Engineer: Which surface does this nanobody cover on its target, bacterial large ribosomal subunit protein uL24?

Target: MIRKNDVVKVITGEERGKTGKVLSVDTAAGRVLVEGVNFIWKHLRRSQQHPHGARIQKEASLHLSNVRIVCQSCNKPTRAISKKLEDGDRARICKKCRQAVAPEV

Starting nanobody: QVQLVESGGGMVQPGGSLRLSCAASGFIDVNFAMSWVRRAPGKGPEWVSSILGPSAITLYADSVKGRFTISRDNAKNTLYLQMNSLKPEDTALYYCAKDRSDDDPDALDWGQGTQVTVSS

Predicted starting complex, target first:
């Protein structure tokens, strides 16, 4: 399960091989925004802030199937297993190295 | 293909410091992770540290956390590894590595390596 602030790698498509921090996850749509990845141009219409309009770059969402979490303990794209700890909290464990994928605290 | 050249290795006593550099011959896209990997005598490659993204997200292997600092200078296309409090276990050939954008996202471009020897 991918969360905001995870590190992910794009595994298919034109952005393949790029990595970045997850900015947001839309679980209902199965999509994710990744910092610095999948830029599109957006044209801002004329407004008080932009009297002549403007053209900016922003990240467009990617399908969750196009990314894989990068384990912060072993630096490999991996799948995470959710495990319940003795204190009732849940940890995400790297399937490859068996350590936490994102060791917060 | 980007060529990677490591430098800054040497012989140092335990507790000492070294700063490794990795010069890239071409453009470095910050969304392709750059890494330090080391190979100790008789052992396979061990990942040490990575840096990635516009925000310069840094990752470290547990064995080097708090002692090593990865950084990069995008204007110079150069990656650094500041190594402090060196231990004999840090003795290895250190490689700079870059994630590839081609048909194998797990493949890496490698430099030639720079030797670090920590010995009293």
């Amino acid at each position: 399960m991918i969360r905001k602030n995870d590190v992910v790698k794009v595994i298919t498509g034109e952005e393949r091989g790029k990595t970045g921090k997850v900015l947001s996850v839309d679980t209902a749509a199965g999509r994710v925004l990744v910092e610095g990845v999948n830029f599109i141009w957006k044209h801002l219409r004329r407004s008080q802030q932009h009297p002549h309009g403007a053209r900016i770059q922003k990240e467009a969402s990617l399908h969750l199937s196009n990314v894989r979490i990068v384990c912060q303990s072993c630096n490999k794209p991996t799948r995470a297993i959710s495990k319940k700890l003795e204190d009732g909290d849940r940890a995400r464990i790297c399937k490859k190295c068996r350590q936490a994928v994102a060791p917060e605290v | 293909q980007v060529q990677l050249v490591e430098s800054g290795g040497g012989m140092v006593q335990p507790g000492g410091s070294l700063r490794l550099s990795c010069a890239a011959s071409g453009f470095i896209d910050v969304n392709f992770a750059m890494s330090w990997v080391r190979r100790a005598p008789g052992k396979g490659p061990e990942w040490v540290s990575s840096i990635l993204g516009p925000s310069a997200i840094t990752l470290y292997a547990d064995s080097v956390k708090g002692r090593f600092t990865i950084s990069r200078d995008n204007a110079k296309n150069t990656l650094y590894l500041q190594m402090n409090s060196l231990k004999p276990e840090d003795t290895a050939l250190y490689y700079c590595a870059k994630d590839r954008s081609d048909d194998d996202p797990d493949a890496l471009d490698w430099g030639q390596g720079t030797q670090v020897t920590v010995s009293s």

Analyst: It covers strands bearing the target's Lys9, Lys18, Thr19 and Lys21, plus loops around Arg16, Glu35 and Asn75. Numbering runs sequentially along each chain, without an antibody scheme. Every structure and binding verdict here is a computed prediction, not a measurement.

Engineer: Would the nanobody swap Ile57Tyr help or hurt the interaction?

Analyst: Hurt, the prediction says. In CDR2, Ile57 rests against the target's Val7 and Lys21. Tyrosine yields no reliable pose, perhaps because its ring is too bulky there. The starting sequence remains the working design.

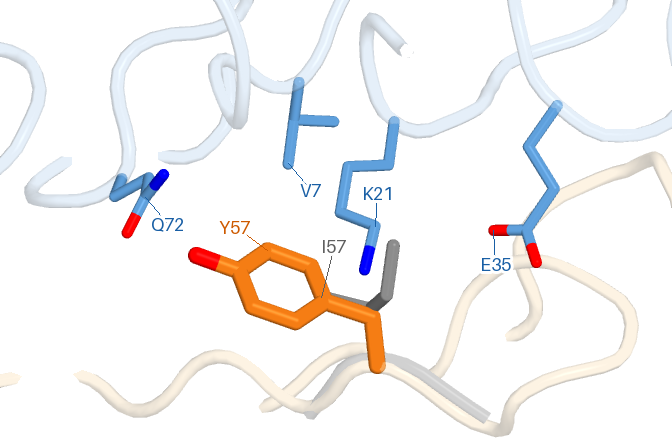
Ile57Tyr is overlaid on the earlier pose, old side chain gray and new orange, with target Val7, Lys21, Glu35 and Gln72 in blue. These views use one predicted model apiece and draw its polar contacts as dashes; the description keeps to bonds found in a majority of the models.

Engineer: Would Ile28Val, Pro54Ile and Leu108Gln together count as affinity-maturing?

Analyst: Yes, predicted affinity rises greatly, and all three enter the working design. Positions 28 and 108 make no lasting contact before or after. In CDR2, Pro54 lies against the target's Glu35 and Gly36, and Ile54 against Glu35 alone. Elsewhere, binder Pro105 gains contact with target Ile11, and Asp106 forms a salt bridge to target Lys9, while binder Asn31 and Leu52 shed some contacts. No single swap can take the credit.

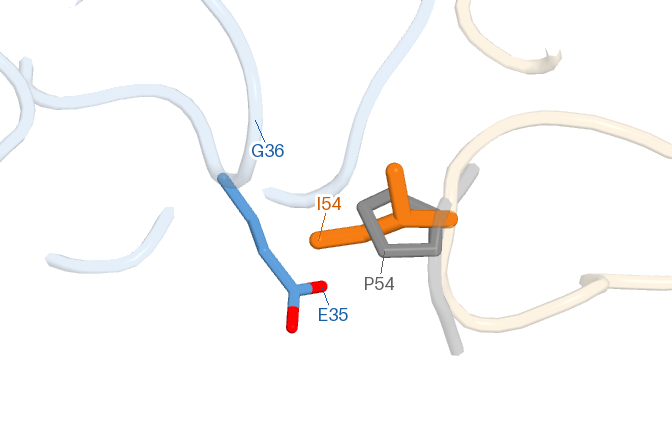
Pro54Ile is shown beside target Glu35 and Gly36.

Engineer: How do Asn31Leu, Ile54Pro and Asp103Tyr change affinity?

Analyst: They are predicted to lower it sharply. In CDR1, Asn31 touches target Lys18, pairs backbones with Thr19 and hydrogen-bonds to Gly36's backbone. Binder Ile54 meets target Glu35, and Asp103 in CDR3 forms a salt bridge with target Arg16. The variant cannot be placed confidently. Losing two polar side chains may matter, but the effects are entangled.

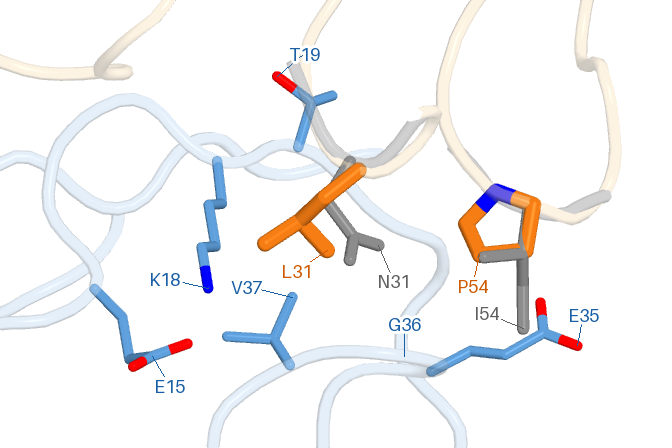
Asn31Leu and Ile54Pro are overlaid on the earlier pose near target Lys18, Thr19, Glu35 and Gly36.

Engineer: Would Pro105Asp help or hurt?

Analyst: It is expected to hurt. Pro105 in CDR3 nestles against target Ile11 and makes a backbone hydrogen bond to Lys9. Aspartate keeps neither, and binder Asp106 loses its bridge to Lys9, though Asn31 adds a bond to target Thr19. Proline's rigid ring may hold this loop in shape.

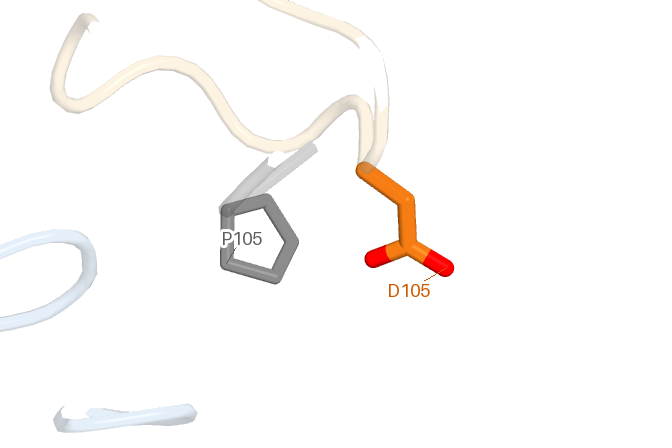
Pro105Asp is shown with the old binder laid onto the new pose and no target residue close enough to draw.

Engineer: Would Phe32Met be an affinity-maturing change?

Analyst: No, it erodes predicted affinity. Either side chain at this CDR1 position lies on the target's Gly17 and Lys18. Binder Asn31 gains a bond to target Thr19, while Pro105 leaves target Ile11. These shifts explain little, though a flat ring may cover glycine better than a flexible chain does.

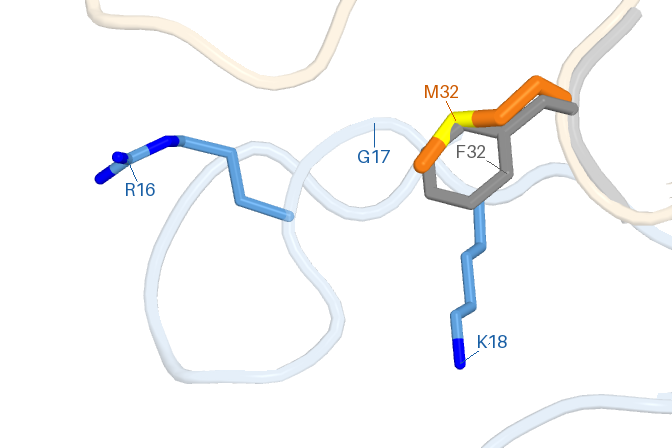
Phe32Met is shown with target Arg16, Gly17 and Lys18.

Engineer: How does Ala33Leu change affinity?

Analyst: Modelled affinity falls steeply. Ala33 in CDR1 only grazes target Thr19, and leucine gives no dependable pose. There is probably little room for a larger side chain.

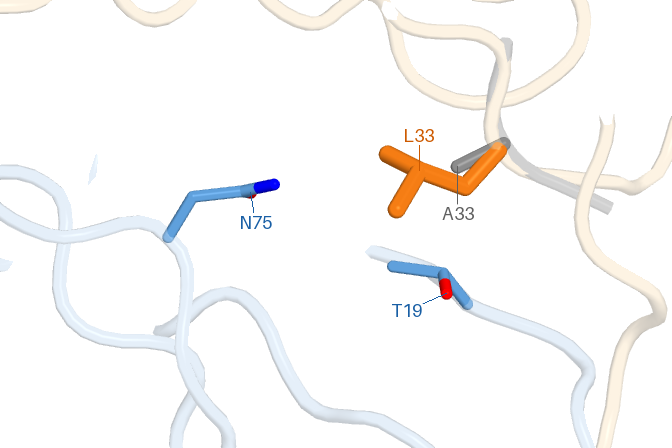
Ala33Leu is overlaid on the earlier pose near target Thr19 and Asn75.

Engineer: Would combining Asn31Leu, Ile54Pro and Ala107Gly help or hurt?

Analyst: Hurt badly, by prediction. This step replaces Asn31, which meets target Lys18, Thr19 and Gly36, and Ile54, which meets Glu35. Ala107 in CDR3 has no stable contact. No convincing pose emerges. Both steps containing Asn31Leu and Ile54Pro fare poorly, casting suspicion on that pair without separating them.

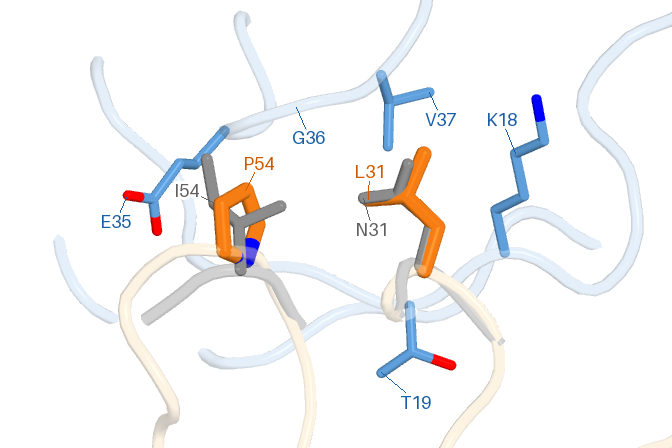
Asn31Leu and Ile54Pro are shown with target Lys18, Thr19, Glu35 and Gly36.

Engineer: Would Asn31Asp alone mature affinity?

Analyst: No, it severely erodes computed affinity, leaving no trustworthy pose. Asparagine's amide can donate a hydrogen bond to the target's Gly36 backbone, whereas aspartate is similar in size but charged and cannot donate. Negative charge may sit poorly near backbone carbonyls and target Glu35.

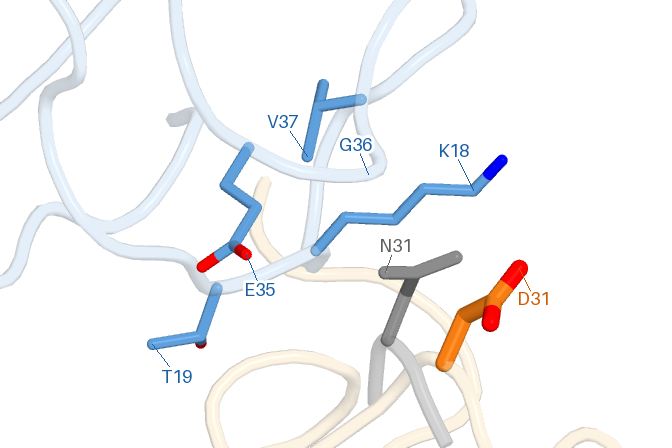
Asn31Asp is overlaid on the earlier pose near target Lys18, Thr19, Glu35 and Gly36.

Engineer: What does Ile54Leu do to affinity?

Analyst: It leaves predicted affinity about unchanged. Leucine keeps the contact with target Glu35 and adds Gly36, while binder Asp62 gains a hydrogen bond to target Gln99. The two similarly sized hydrophobic residues seem interchangeable here, and the working design keeps isoleucine.

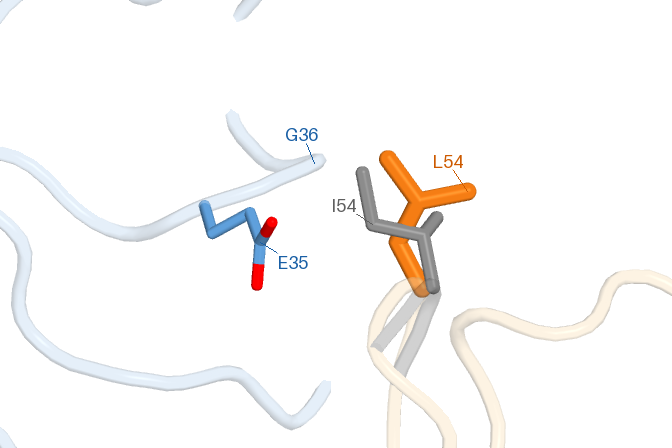
Ile54Leu is shown beside target Glu35 and Gly36.

Engineer: Would Ser55Phe help or hurt the interaction?

Analyst: It is predicted to hurt considerably. Ser55 in CDR2 hydrogen-bonds to target Glu35. Phenylalanine removes the hydroxyl and brings a large nonpolar ring toward that carboxylate, which may be why no clear pose appears.

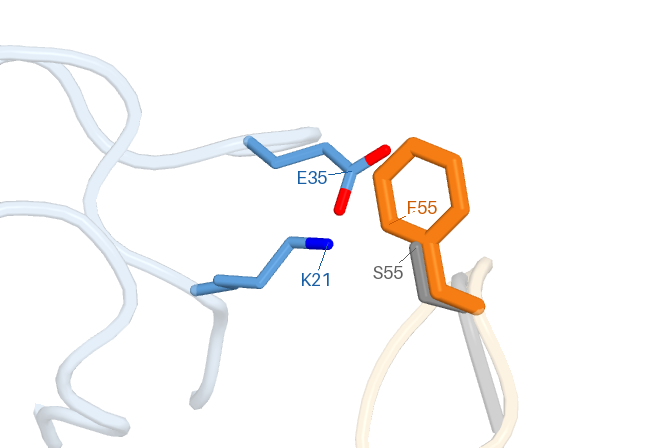
Ser55Phe is overlaid on the earlier pose near target Lys21 and Glu35.

Engineer: Would Phe32Glu count as affinity-maturing?

Analyst: No, expected affinity drops sharply. Where the ring covers target Gly17 and Lys18, glutamate just brushes Gly17 and forms no bridge to the lysine. Binder Asp106 also loses target Lys9. New contacts from binder Asn31, Trp47 and Leu52 apparently cannot compensate, which again suggests the ring matters.

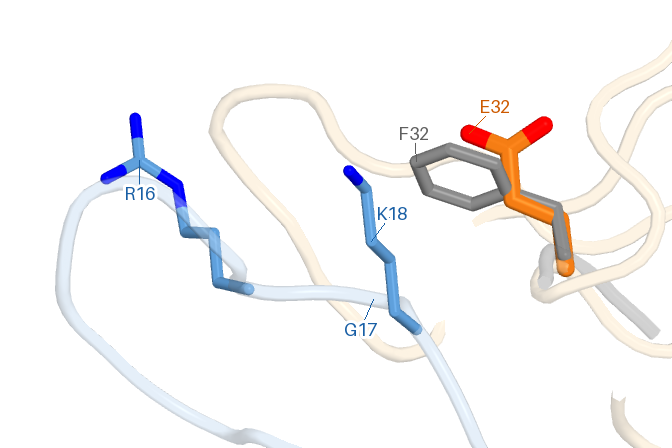
Phe32Glu is shown with target Arg16, Gly17 and Lys18.

Engineer: How do Asn31Phe, Phe32Tyr and Ser50Arg change affinity?

Analyst: They lower modelled affinity a great deal, and the pose becomes uncertain. Binder Asn31 and Phe32 engage the target strand from Gly17 to Thr19, while Ser50 in CDR2 hydrogen-bonds to target Asn75. All three replacements are larger, so crowding is plausible, but none can be blamed individually.

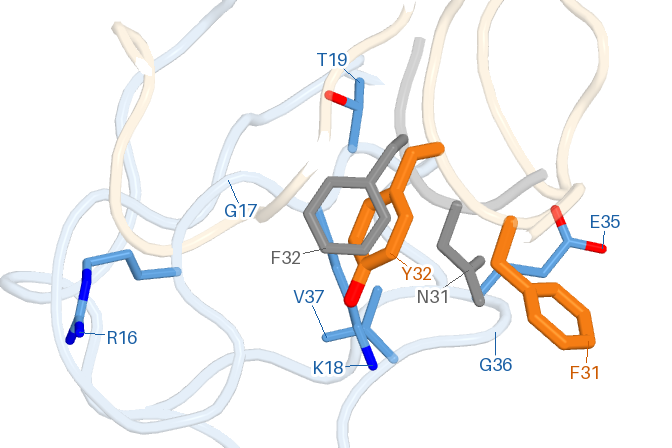
Asn31Phe and Phe32Tyr are overlaid on the earlier pose near target Gly17, Lys18, Thr19 and Gly36.

Engineer: Would Asp99Phe help or hurt?

Analyst: Hurt, and heavily, in the prediction. Asp99 in CDR3 forms a salt bridge with target Lys9. Uncharged phenylalanine cannot replace it, and the variant has no reliable placement, suggesting that this charge pair anchors the loop.

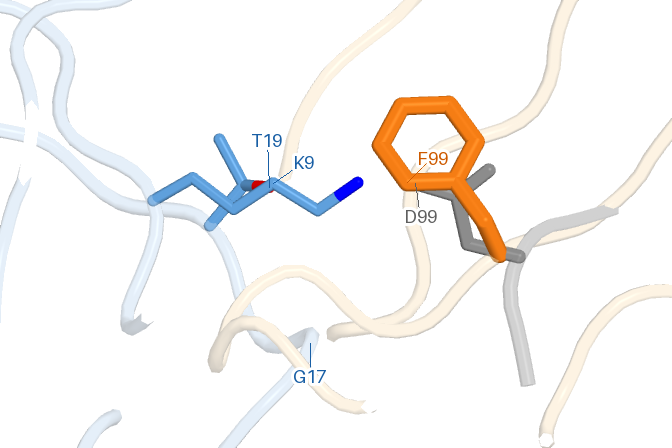
Asp99Phe is overlaid on the earlier pose near target Lys9, Gly17 and Thr19.

Engineer: Would Asn31Thr be an affinity-maturing change?

Analyst: Yes, it improves predicted affinity and joins the working design. Threonine retains the contact with target Lys18 and the backbone pairing with Thr19, giving up the bond to Gly36. Binder Trp47 gains target Ser73, and Ser101 hydrogen-bonds to target Arg16's backbone, while Pro105 loses target Ile11 and Asp106 loses target Lys9. Beta-branched threonine favors an extended backbone, which might support the pairing. The Gly36 bond looks dispensable, so aspartate's problem here is more likely its charge.

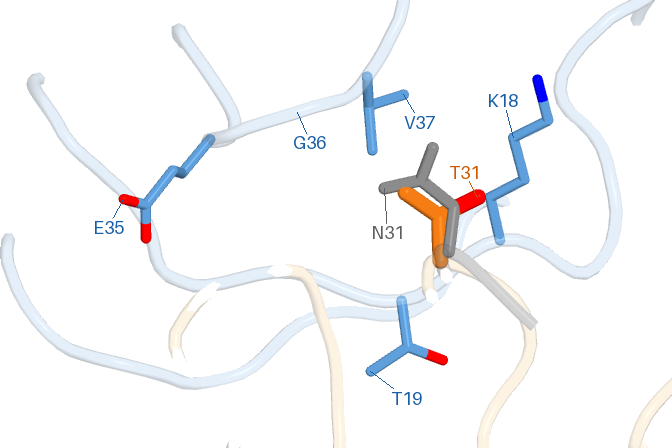
Asn31Thr is shown with target Lys18, Thr19, Glu35 and Gly36.

Engineer: How do Thr31Leu, Phe32Tyr and Ser101Asp change affinity?

Analyst: They are expected to lower it. Leu31 preserves threonine's contacts, adding target Gly36 and another bond to Thr19. Tyr32 still covers target Gly17 and Lys18. In CDR3, position 101 trades its hydrogen bond to target Arg16's backbone for a salt bridge with that arginine. The contacts do not explain the decline.

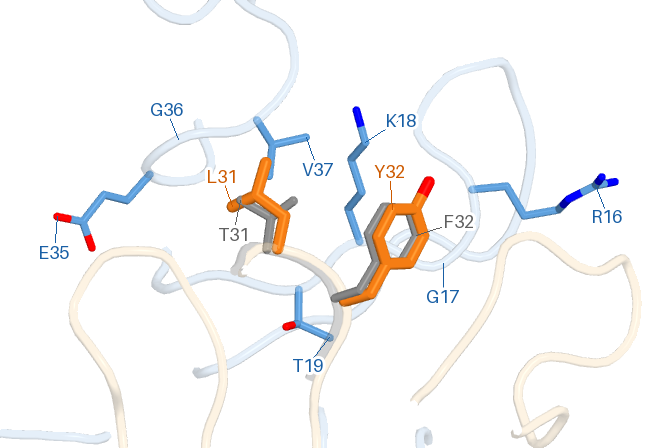
Thr31Leu and Phe32Tyr are shown with target Gly17, Lys18, Thr19 and Gly36.

Engineer: Would Ser50Asp help or hurt?

Analyst: It is computed to hurt greatly. Ser50 hydrogen-bonds to target Asn75, and aspartate leaves no credible pose. The site may need a small, neutral partner, which would also fit the step containing Ser50Arg.

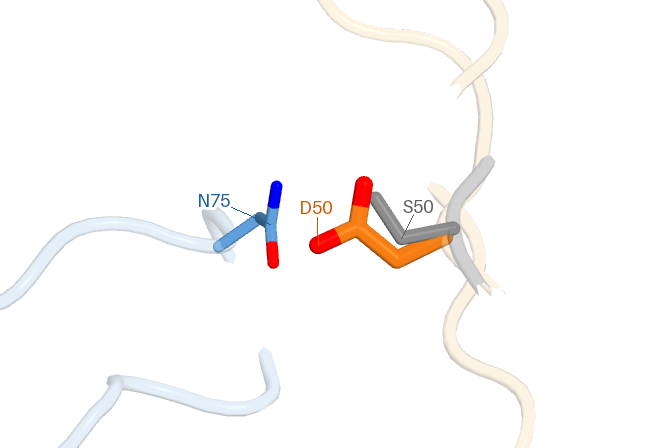
Ser50Asp is overlaid on the earlier pose near target Asn75.

Engineer: Which design comes out best?

Analyst: The one carrying Ile28Val, Asn31Thr, Pro54Ile and Leu108Gln. It is predicted to bind far better than the start, with moderate confidence in its modelled interface.

Final nanobody: QVQLVESGGGMVQPGGSLRLSCAASGFVDVTFAMSWVRRAPGKGPEWVSSILGISAITLYADSVKGRFTISRDNAKNTLYLQMNSLKPEDTALYYCAKDRSDDDPDAQDWGQGTQVTVSS

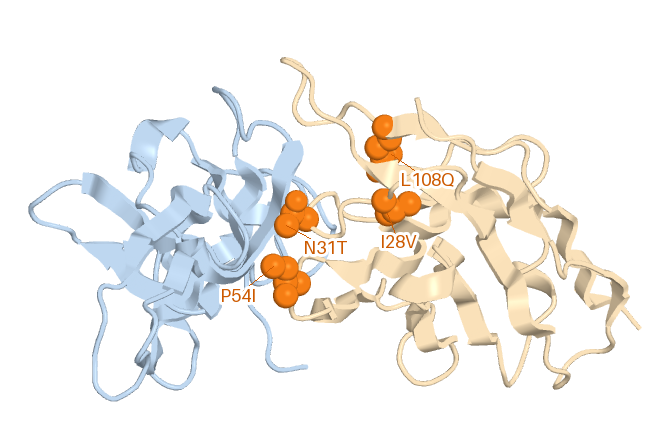
The final complex shows the target in pale blue and the binder in pale orange, with side chains changed from the start as orange spheres.

Engineer: What does this target want from a binder?

Analyst: In CDR1, the predictions favor threonine at 31, pairing backbones with target Thr19, phenylalanine at 32 over Gly17 and Lys18, and a small residue at 33. In CDR2, they favor serines at 50 and 55 for target Asn75 and Glu35, isoleucine or leucine at 54, and isoleucine over tyrosine at 57. In CDR3, they favor Asp99 and Pro105 facing target Lys9.

Binder Ser101 and Asp103 hold target Arg16, though neither is changed alone. Framework Trp47 and CDR2 Leu52 and Leu59 add packing whose importance is untested.

The predictions argue against extra bulk at binder positions 33, 55 and 57, acidic side chains at 31, 32, 50 and 105 despite this surface's several lysines, and giving up the salt bridge at 99.